# A nanobody on the face of a glutaredoxin

Target, a glutaredoxin from Methanomicrobiaceae: MEFTHIEGDGHIAVTLFSLSTCGHCKRTKAFLEENGVAYDYIDVDLLDGDTLTEVYDLVKTYNPRGSFPTLVIGERKTVIVGDRLDEIASALELAV

Starting nanobody (VHH): QVQLVESGGGLVQAGGSLRLSCAASERIHNFDARGWFRQAPGKEREFVAAIGRDGDTTDYADSVKGRFTISRDNNKNTISLQMNSLKPEDTAVYYCAAALLYADELEEEDFQHWGQGTQVTVSS

Backbone model:
């Protein structure tokens, strides 16, 4: 399972399951990067075979709907589905 | 090249029912989302309903909730839209669409494949 790492403030772990073509996913990535947040992401639509199945099953453990983007934040595994930027900012304690 | 073909459109009186079907020519994706959009004359195309690969994840526009039901048969590579209690406001060209995976709050841009549409006309 290969995540892409984006450098930034890494005080809180951030993992993003996304689609490369999805507008909501692009807005989420842009928001995190504009605010200097370190995160790891994987574009699930670019996966195939057993890797796709493994990652999709993992996404469903966090988000039973299996929808994107799915963002997992911190040690408590706070899950935010969709480009809910206000909730993301609150979970990361951003000054937006 | 994936082709989506709608069928089942037609003329029906208000209060009636229609069932639309959409067949895909080949497998799109292991976890693809399928959906219906519609466009009335002079209006923007609007989301109607979507269903995920598992058949359990669904979304509906508020205007059709409780009246329309989306379903999926993966063996036949088809989706269906059961439309009950039809109103003149439901008159539109209905388009079948497919996306590689289920995006939250699906928008037109999330769908990569589109059918040519089927006309549904609800007379008063």
């Amino acid at each position: 399972m290969e995540f892409t790492h984006i450098e930034g403030d890494g005080h809180i772990a951030v993992t993003l399951f996304s689609l490369s073509t999805c507008g909501h996913c692009k807005r989420t990535k842009a928001f995190l990067e504009e605010n200097g947040v370190a995160y790891d992401y994987i574009d699930v639509d670019l996966l195939d075979g057993d890797t796709l199945t493994e990652v999709y099953d993992l996404v469903k453990t966090y988000n039973p709907r299996g929808s994107f983007p799915t963002l997992v934040i911190g040690e408590r595994k706070t899950v935010i589905v969709g480009d809910r930027l206000d909730e993301i900012a609150s979970a990361l304690e951003l000054a937006v | 090249q994936v082709q989506l073909v709608e069928s089942g459109g037609g003329l029906v009186q208000a209060g009636g029912s229609l069932r639309l079907s959409c067949a895909a020519s080949e497998r799109i994706h292991n976890f693809d989302a399928r959906g219906w959009f519609r466009q009335a004359p002079g209006k923007e195309r609007e989301f109607v309903a979507a269903i995920g690969r598992d058949g359990d994840t669904t979304d509906y526009a508020d205007s059709v909730k409780g009246r329309f039901t989306i379903s999926r048969d993966n063996n036949k590579n088809t989706i269906s839209l059961q439309m009950n209690s039809l109103k003149p406001e439901d008159t539109a060209v209905y388009y079948c669409a497919a996306a590689l995976l289920y995006a939250d709050e699906l928008e037109e841009e999330d769908f990569q494949h589109w059918g040519q549409g089927t006309q549904v006309t609800v007379s008063s």

## The binding site

Glutaredoxins are small enzymes that carry out thiol-disulfide chemistry. Here the nanobody meets one face of the target. Helical residues L52, T53, Y56 and K60 lie on one side, H24 on another, and the loop R65 to F68 runs between, with V81, G82 and D83 nearby. In the starting model, CDR1 covers L52 and Y56, CDR2 brings acids to K60 and R65, and CDR3 fills the middle. Residues are numbered sequentially along each chain.

Every effect on binding described here comes from a computed interface score, not from an experiment. The parent is always the best design so far.

## CDR3 and CDR1 side by side

Problem: D104 sits in the binder's CDR3. What happens if its acidic side chain is cut back to a methyl group, D104A?

Solution: The modelled interaction gets much stronger, and A104 joins the parent. D104 touches the target's V81 and G82, and its backbone hydrogen-bonds to H24 and pairs with the backbone of F68. A104 keeps only the F68 pairing, while E105 gains a hydrogen bond to H24. The gain despite fewer contacts suggests that a charged group is poorly suited to a spot beside nonpolar V81.

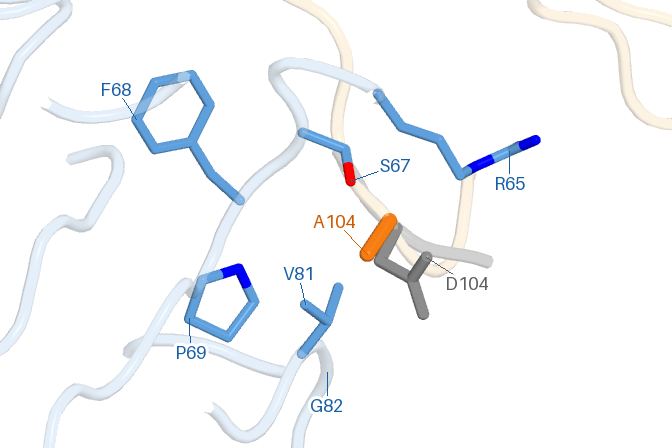
D104A in close-up, with the old side chain gray, the new one orange, and target residues including F68, V81 and G82 blue. In every panel, a dashed line is a polar contact in that particular model; the text counts only contacts that most of the models share.

Problem: Move to CDR1, where F31 is a large aromatic residue. Can a small polar one replace it, F31N?

Solution: No; the change is computed to be strongly unfavorable, and the parent keeps F31. The phenylalanine rests against L52, T53 and Y56 of the target, whereas N31 has no reliably modelled position. Asparagine probably offers too little nonpolar surface for this patch.

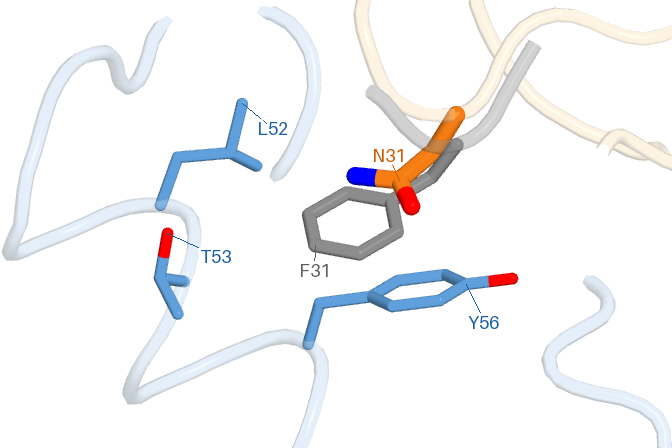
Close-up of F31N near target residues L52, T53 and Y56.

Problem: L101 lies in the middle of CDR3. Does a bigger, aromatic side chain do better, as in L101F?

Solution: The predicted interaction becomes far weaker, so L101 stays. Leucine touches the target's L19, V44, D45, Y56 and F68. Phenylalanine gains L52 but gives up V44 and Y56, and two CDR1 neighbors lose ground: H29 leaves L52 and F31 leaves T53. The larger ring may be crowding CDR1.

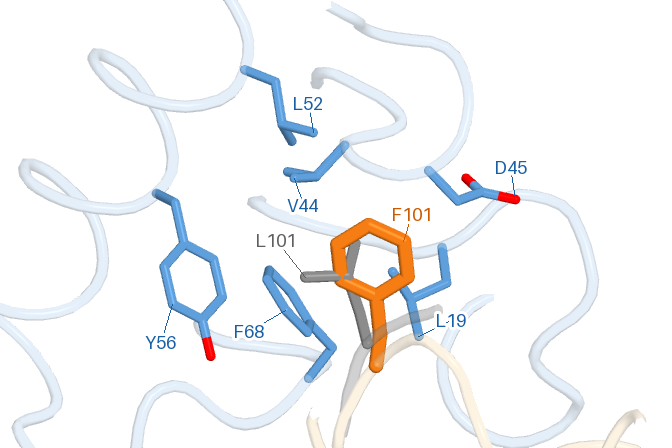
Close-up of L101F among target residues L19, V44, D45, L52, Y56 and F68.

## Along the CDR3 loop

Problem: Two adjacent CDR3 residues change together, A104D + E105R. The first restores an acid and the second swaps an acid for a base. What does the pair do?

Solution: Together they make the modelled interaction much weaker, and the parent is unchanged. In the parent, A104 pairs with F68 through its backbone, while E105 contacts and hydrogen-bonds to H24, with the target's D83 uncomfortably near for another acid. Neither new side chain is placed with confidence. An arginine might be expected to welcome D83, but any such benefit does not rescue the pair, and the two effects cannot be separated.

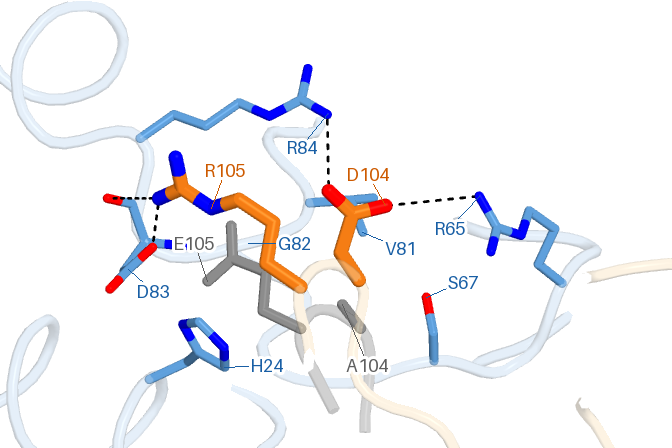
Close-up of A104D + E105R, with target residues H24, V81, G82 and D83 among those drawn.

Problem: A103, also in CDR3, has a very small side chain. Is there something to gain by enlarging it, A103L?

Solution: The change is predicted to be highly unfavorable; A103 remains. Alanine only grazes the target's L19, S67 and F68, and the leucine has no dependable modelled position. A likely reading is that there is little room here for a bulkier group.

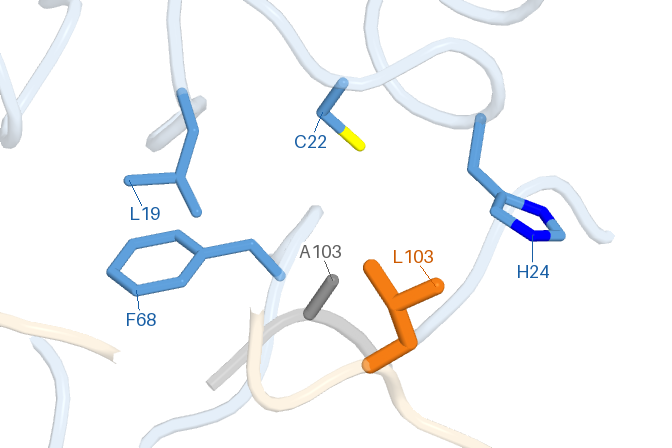
Close-up of A103L near target residues L19, C22, H24 and F68.

Problem: Consider L101W + Y102R, which puts a large aromatic in the middle of CDR3 and a positive charge beside it. Does the extra reach pay?

Solution: It does not: the computed interaction weakens greatly, and the parent stands. W101 keeps all of leucine's contacts and adds L52. R102 keeps Y102's contact with S67 and the backbone pairing with F68, but sits near the target's R65, also positive. D32 gains a hydrogen bond to Y56 and A104 reaches V81, while H29 and F31 both leave L52 and F31 also leaves T53. Repulsion from R65 is a plausible cost, though the pair does not show which change matters more.

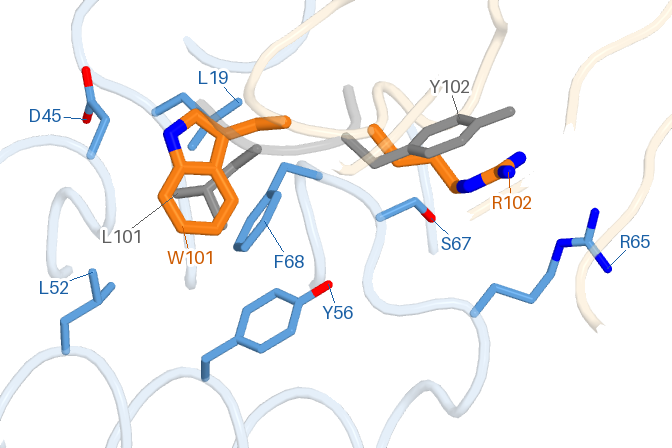
Close-up of L101W + Y102R, with target residues L52, Y56, R65 and S67 among those drawn.

Problem: E105 is an acid with the target's acidic D83 close by. Would a neutral aromatic be more at home, E105Y?

Solution: This design is computed to interact far less well, so E105 is retained. Y105 still touches H24 and adds G82, and the clash of charges with D83 disappears, but the hydrogen bond to H24 goes too. Elsewhere, F31 loses L52. The bulky ring may simply fit worse than the acid; the contacts do not settle the matter.

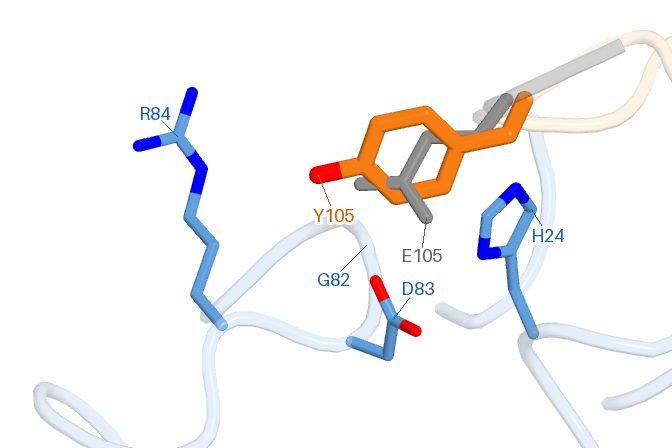
Close-up of E105Y near target residues H24, G82, D83 and R84.

Problem: Further along CDR3 is E109. How much does it contribute, if it becomes a shorter, uncharged residue, E109T?

Solution: The modelled interaction stays about the same, and the parent is left as it is. E109 makes a hydrogen bond to the backbone of the target's G23; T109 makes no lasting contact. That bond therefore seems to add little to the predicted strength.

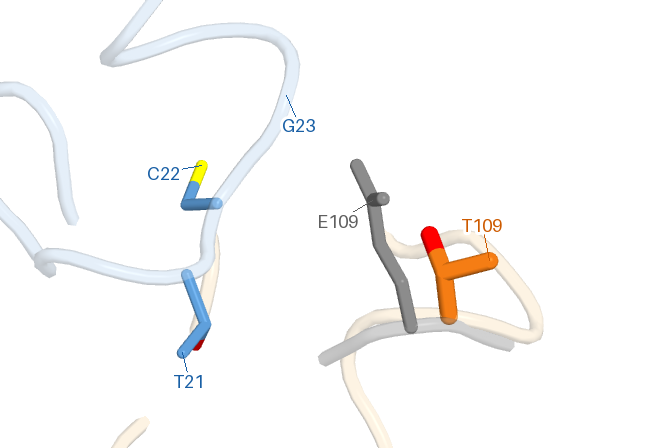
Close-up of E109T near target residues T21, C22 and G23.

## CDR1 and CDR3 revisited

Problem: Return to F31 in CDR1. If an aromatic belongs here, is a larger one better, F31W?

Solution: The predicted interaction is much weaker with tryptophan, and F31 holds its place. Yet both side chains touch the same three target residues, L52, T53 and Y56. The contacts give no explanation; tryptophan's extra bulk is one possibility.

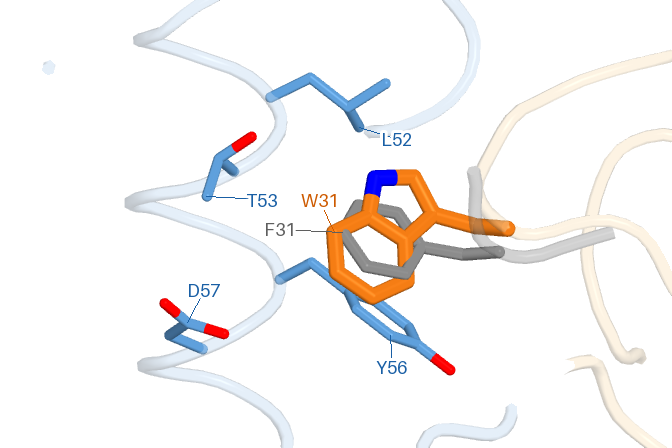
Close-up of F31W near target residues L52, T53, Y56 and D57.

Problem: Y102 follows L101 in CDR3. What if it becomes a rigid proline, Y102P?

Solution: The change is computed to be very unfavorable, and the parent keeps its tyrosine. Y102 rests on S67 and its backbone pairs with that of F68; P102 cannot be placed with confidence. Proline supplies neither the aromatic ring nor the hydroxyl of tyrosine, which probably hurts.

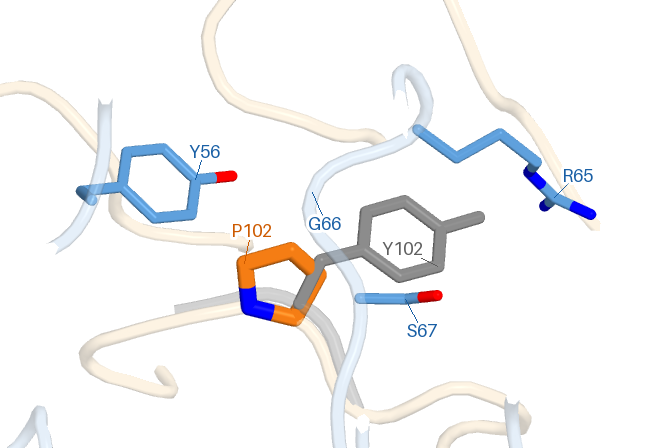
Close-up of Y102P near target residues Y56, R65, G66 and S67.

Problem: Now keep the ring of that same residue and remove only the hydroxyl, Y102F. Is the ring enough?

Solution: Apparently not, as the modelled interaction again gets far weaker and Y102 stays. The tyrosine's contact with S67 and its pairing with F68 give way to a phenylalanine without a trustworthy position. Since the two side chains differ only by the hydroxyl, that polar group seems to matter, although no hydrogen bond from it is seen.

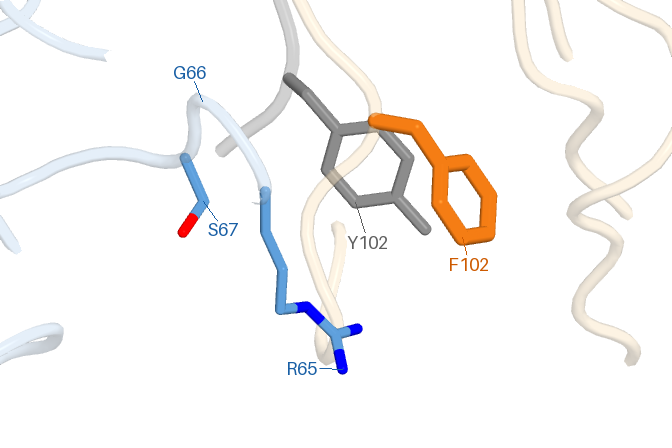
Close-up of Y102F near target residues R65, G66 and S67.

Problem: A99 is in CDR3 but has no lasting contact with the target. Can a longer, nonpolar side chain there make any difference, A99M?

Solution: It can: the interaction is predicted to get stronger, and M99 enters the parent. Methionine makes no lasting target contact either, and E105 loses its hydrogen bond to H24. Nothing in the contacts accounts for the gain.

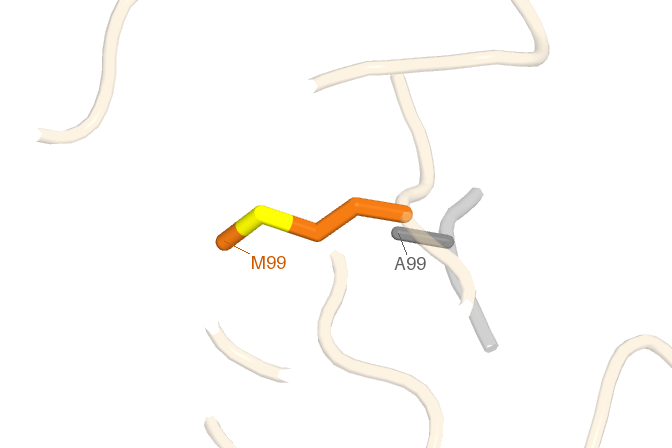
Close-up of A99M, where no target residue is close enough to be drawn.

Problem: Does F31 in CDR1 need to be aromatic, or will any nonpolar side chain serve, F31L?

Solution: Leucine leaves the modelled interaction much weaker, so the parent retains F31. L31 still touches L52 and Y56 but loses T53, and T57 in CDR2 gains a hydrogen bond to the backbone of R65. An aromatic ring seems to suit this patch better than a branched nonpolar chain.

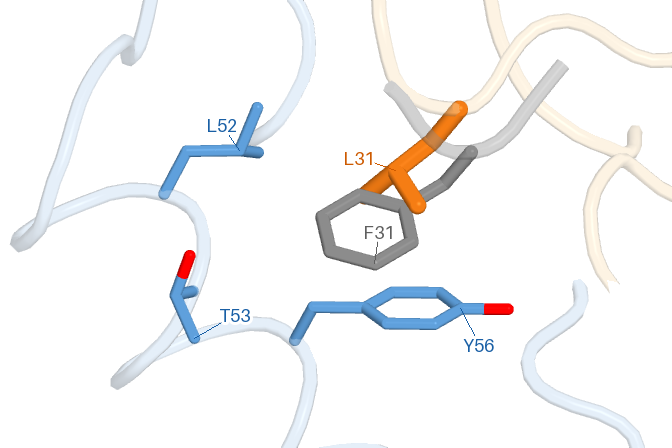
Close-up of F31L near target residues L52, T53 and Y56.

Problem: Take the two central CDR3 residues together once more, L101M + Y102W. Do a flexible nonpolar chain and a wider aromatic work as a pair?

Solution: The pair is computed to be strongly unfavorable and is not carried forward. M101 keeps leucine's contacts and adds L52; W102 keeps S67 and the F68 pairing and adds G66. Against that, F31 loses T53, and D54 in CDR2 loses its salt bridge with K60. The lost charge pairing may contribute, but neither change can be blamed alone.

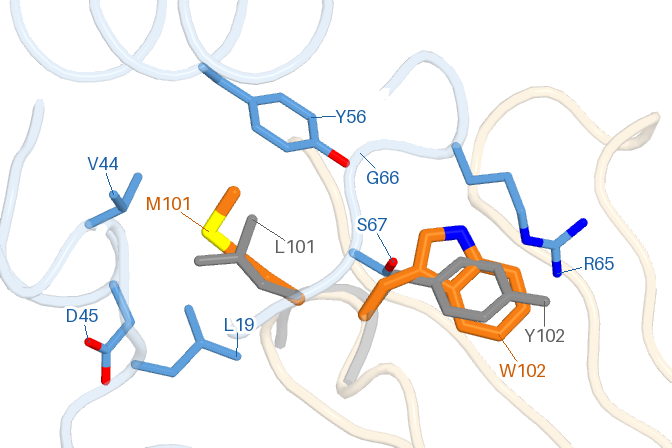
Close-up of L101M + Y102W, with target residues V44, D45, Y56, G66 and S67 among those drawn.

## CDR1 over the L52 and Y56 helix

Problem: Two neighbors in CDR1 change at once, N30K + F31Y, bringing a long basic chain and a hydroxyl on the aromatic ring. How does the pair fare?

Solution: The modelled interaction gets stronger, and both changes pass into the parent. N30 has no lasting target contact, whereas K30 hydrogen-bonds to T53. Y31 keeps F31's contacts with L52 and Y56 but not T53. The new polar contact may help, though the gain belongs to the pair.

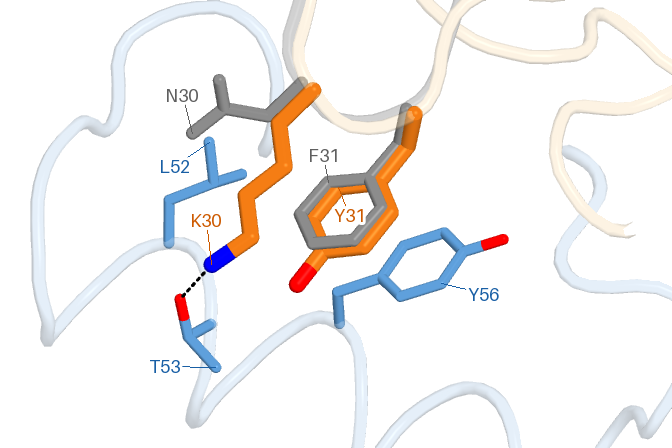
Close-up of N30K + F31Y near target residues L52, T53 and Y56.

Problem: With tyrosine now at position 31, what remains if the side chain is removed altogether, Y31G?

Solution: The predicted interaction is far weaker, and the parent keeps Y31. G31 hardly meets L52 and loses Y56. Other residues respond: H29 hydrogen-bonds to the backbone of D45, T57 to that of R65, and D56 takes over from D54 in the salt bridge with K60. These gains evidently do not make up for the missing ring.

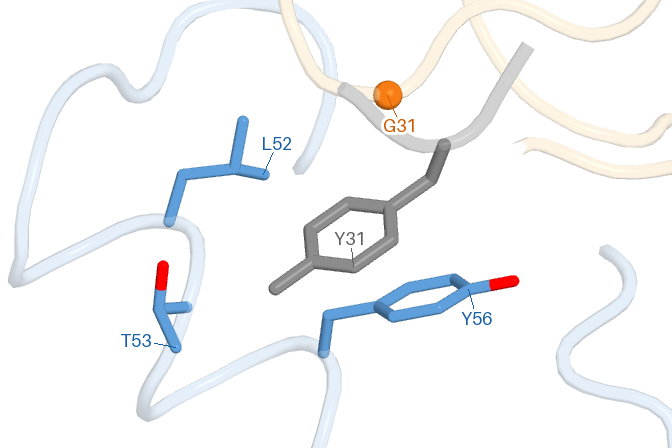
Close-up of Y31G near target residues L52, T53 and Y56.

## What this target wants from a binder

The best design overall carries N30K, F31Y, A99M and D104A, and its modelled interaction is much stronger than that of the starting nanobody.

Final design: QVQLVESGGGLVQAGGSLRLSCAASERIHKYDARGWFRQAPGKEREFVAAIGRDGDTTDYADSVKGRFTISRDNNKNTISLQMNSLKPEDTAVYYCAAMLLYAAELEEEDFQHWGQGTQVTVSS

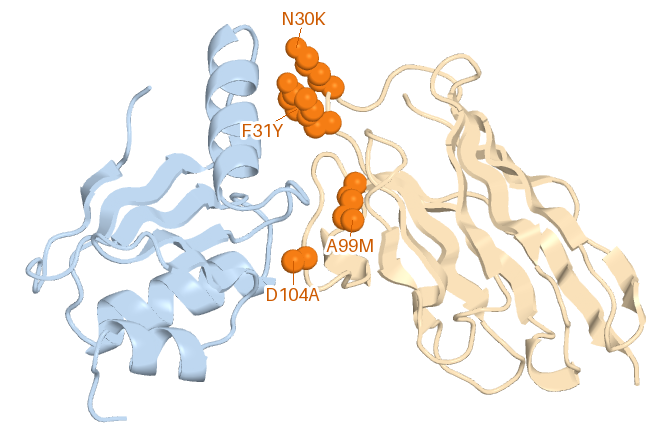
The whole final complex, with the target pale blue, the binder pale orange, and the changed side chains shown as orange spheres.

The predictions favor a single-ring aromatic at position 31, over the target's L52 and Y56. Asparagine, leucine, glycine and tryptophan all fare badly there, while tyrosine does well alongside K30, whose own share is unproven.

In the middle of CDR3, they favor leucine at 101, amid L19, V44, D45, Y56 and F68. Phenylalanine alone is unfavorable; tryptophan and methionine are tested only with a change at 102. That next position favors tyrosine, hydroxyl included, beside S67, and a positive charge near R65 looks risky.

Small residues are favored at 103 and 104, and an acid at 104 is best avoided. E105 is worth keeping beside H24: tyrosine is unfavorable, and arginine fails in a pair. E109 appears replaceable, and M99 helps for reasons the contacts do not show.

In CDR2, D54 and D59 form salt bridges with K60 and R65. Neither is varied here, so keeping those acids rests on the modelled contacts and on simple charge matching.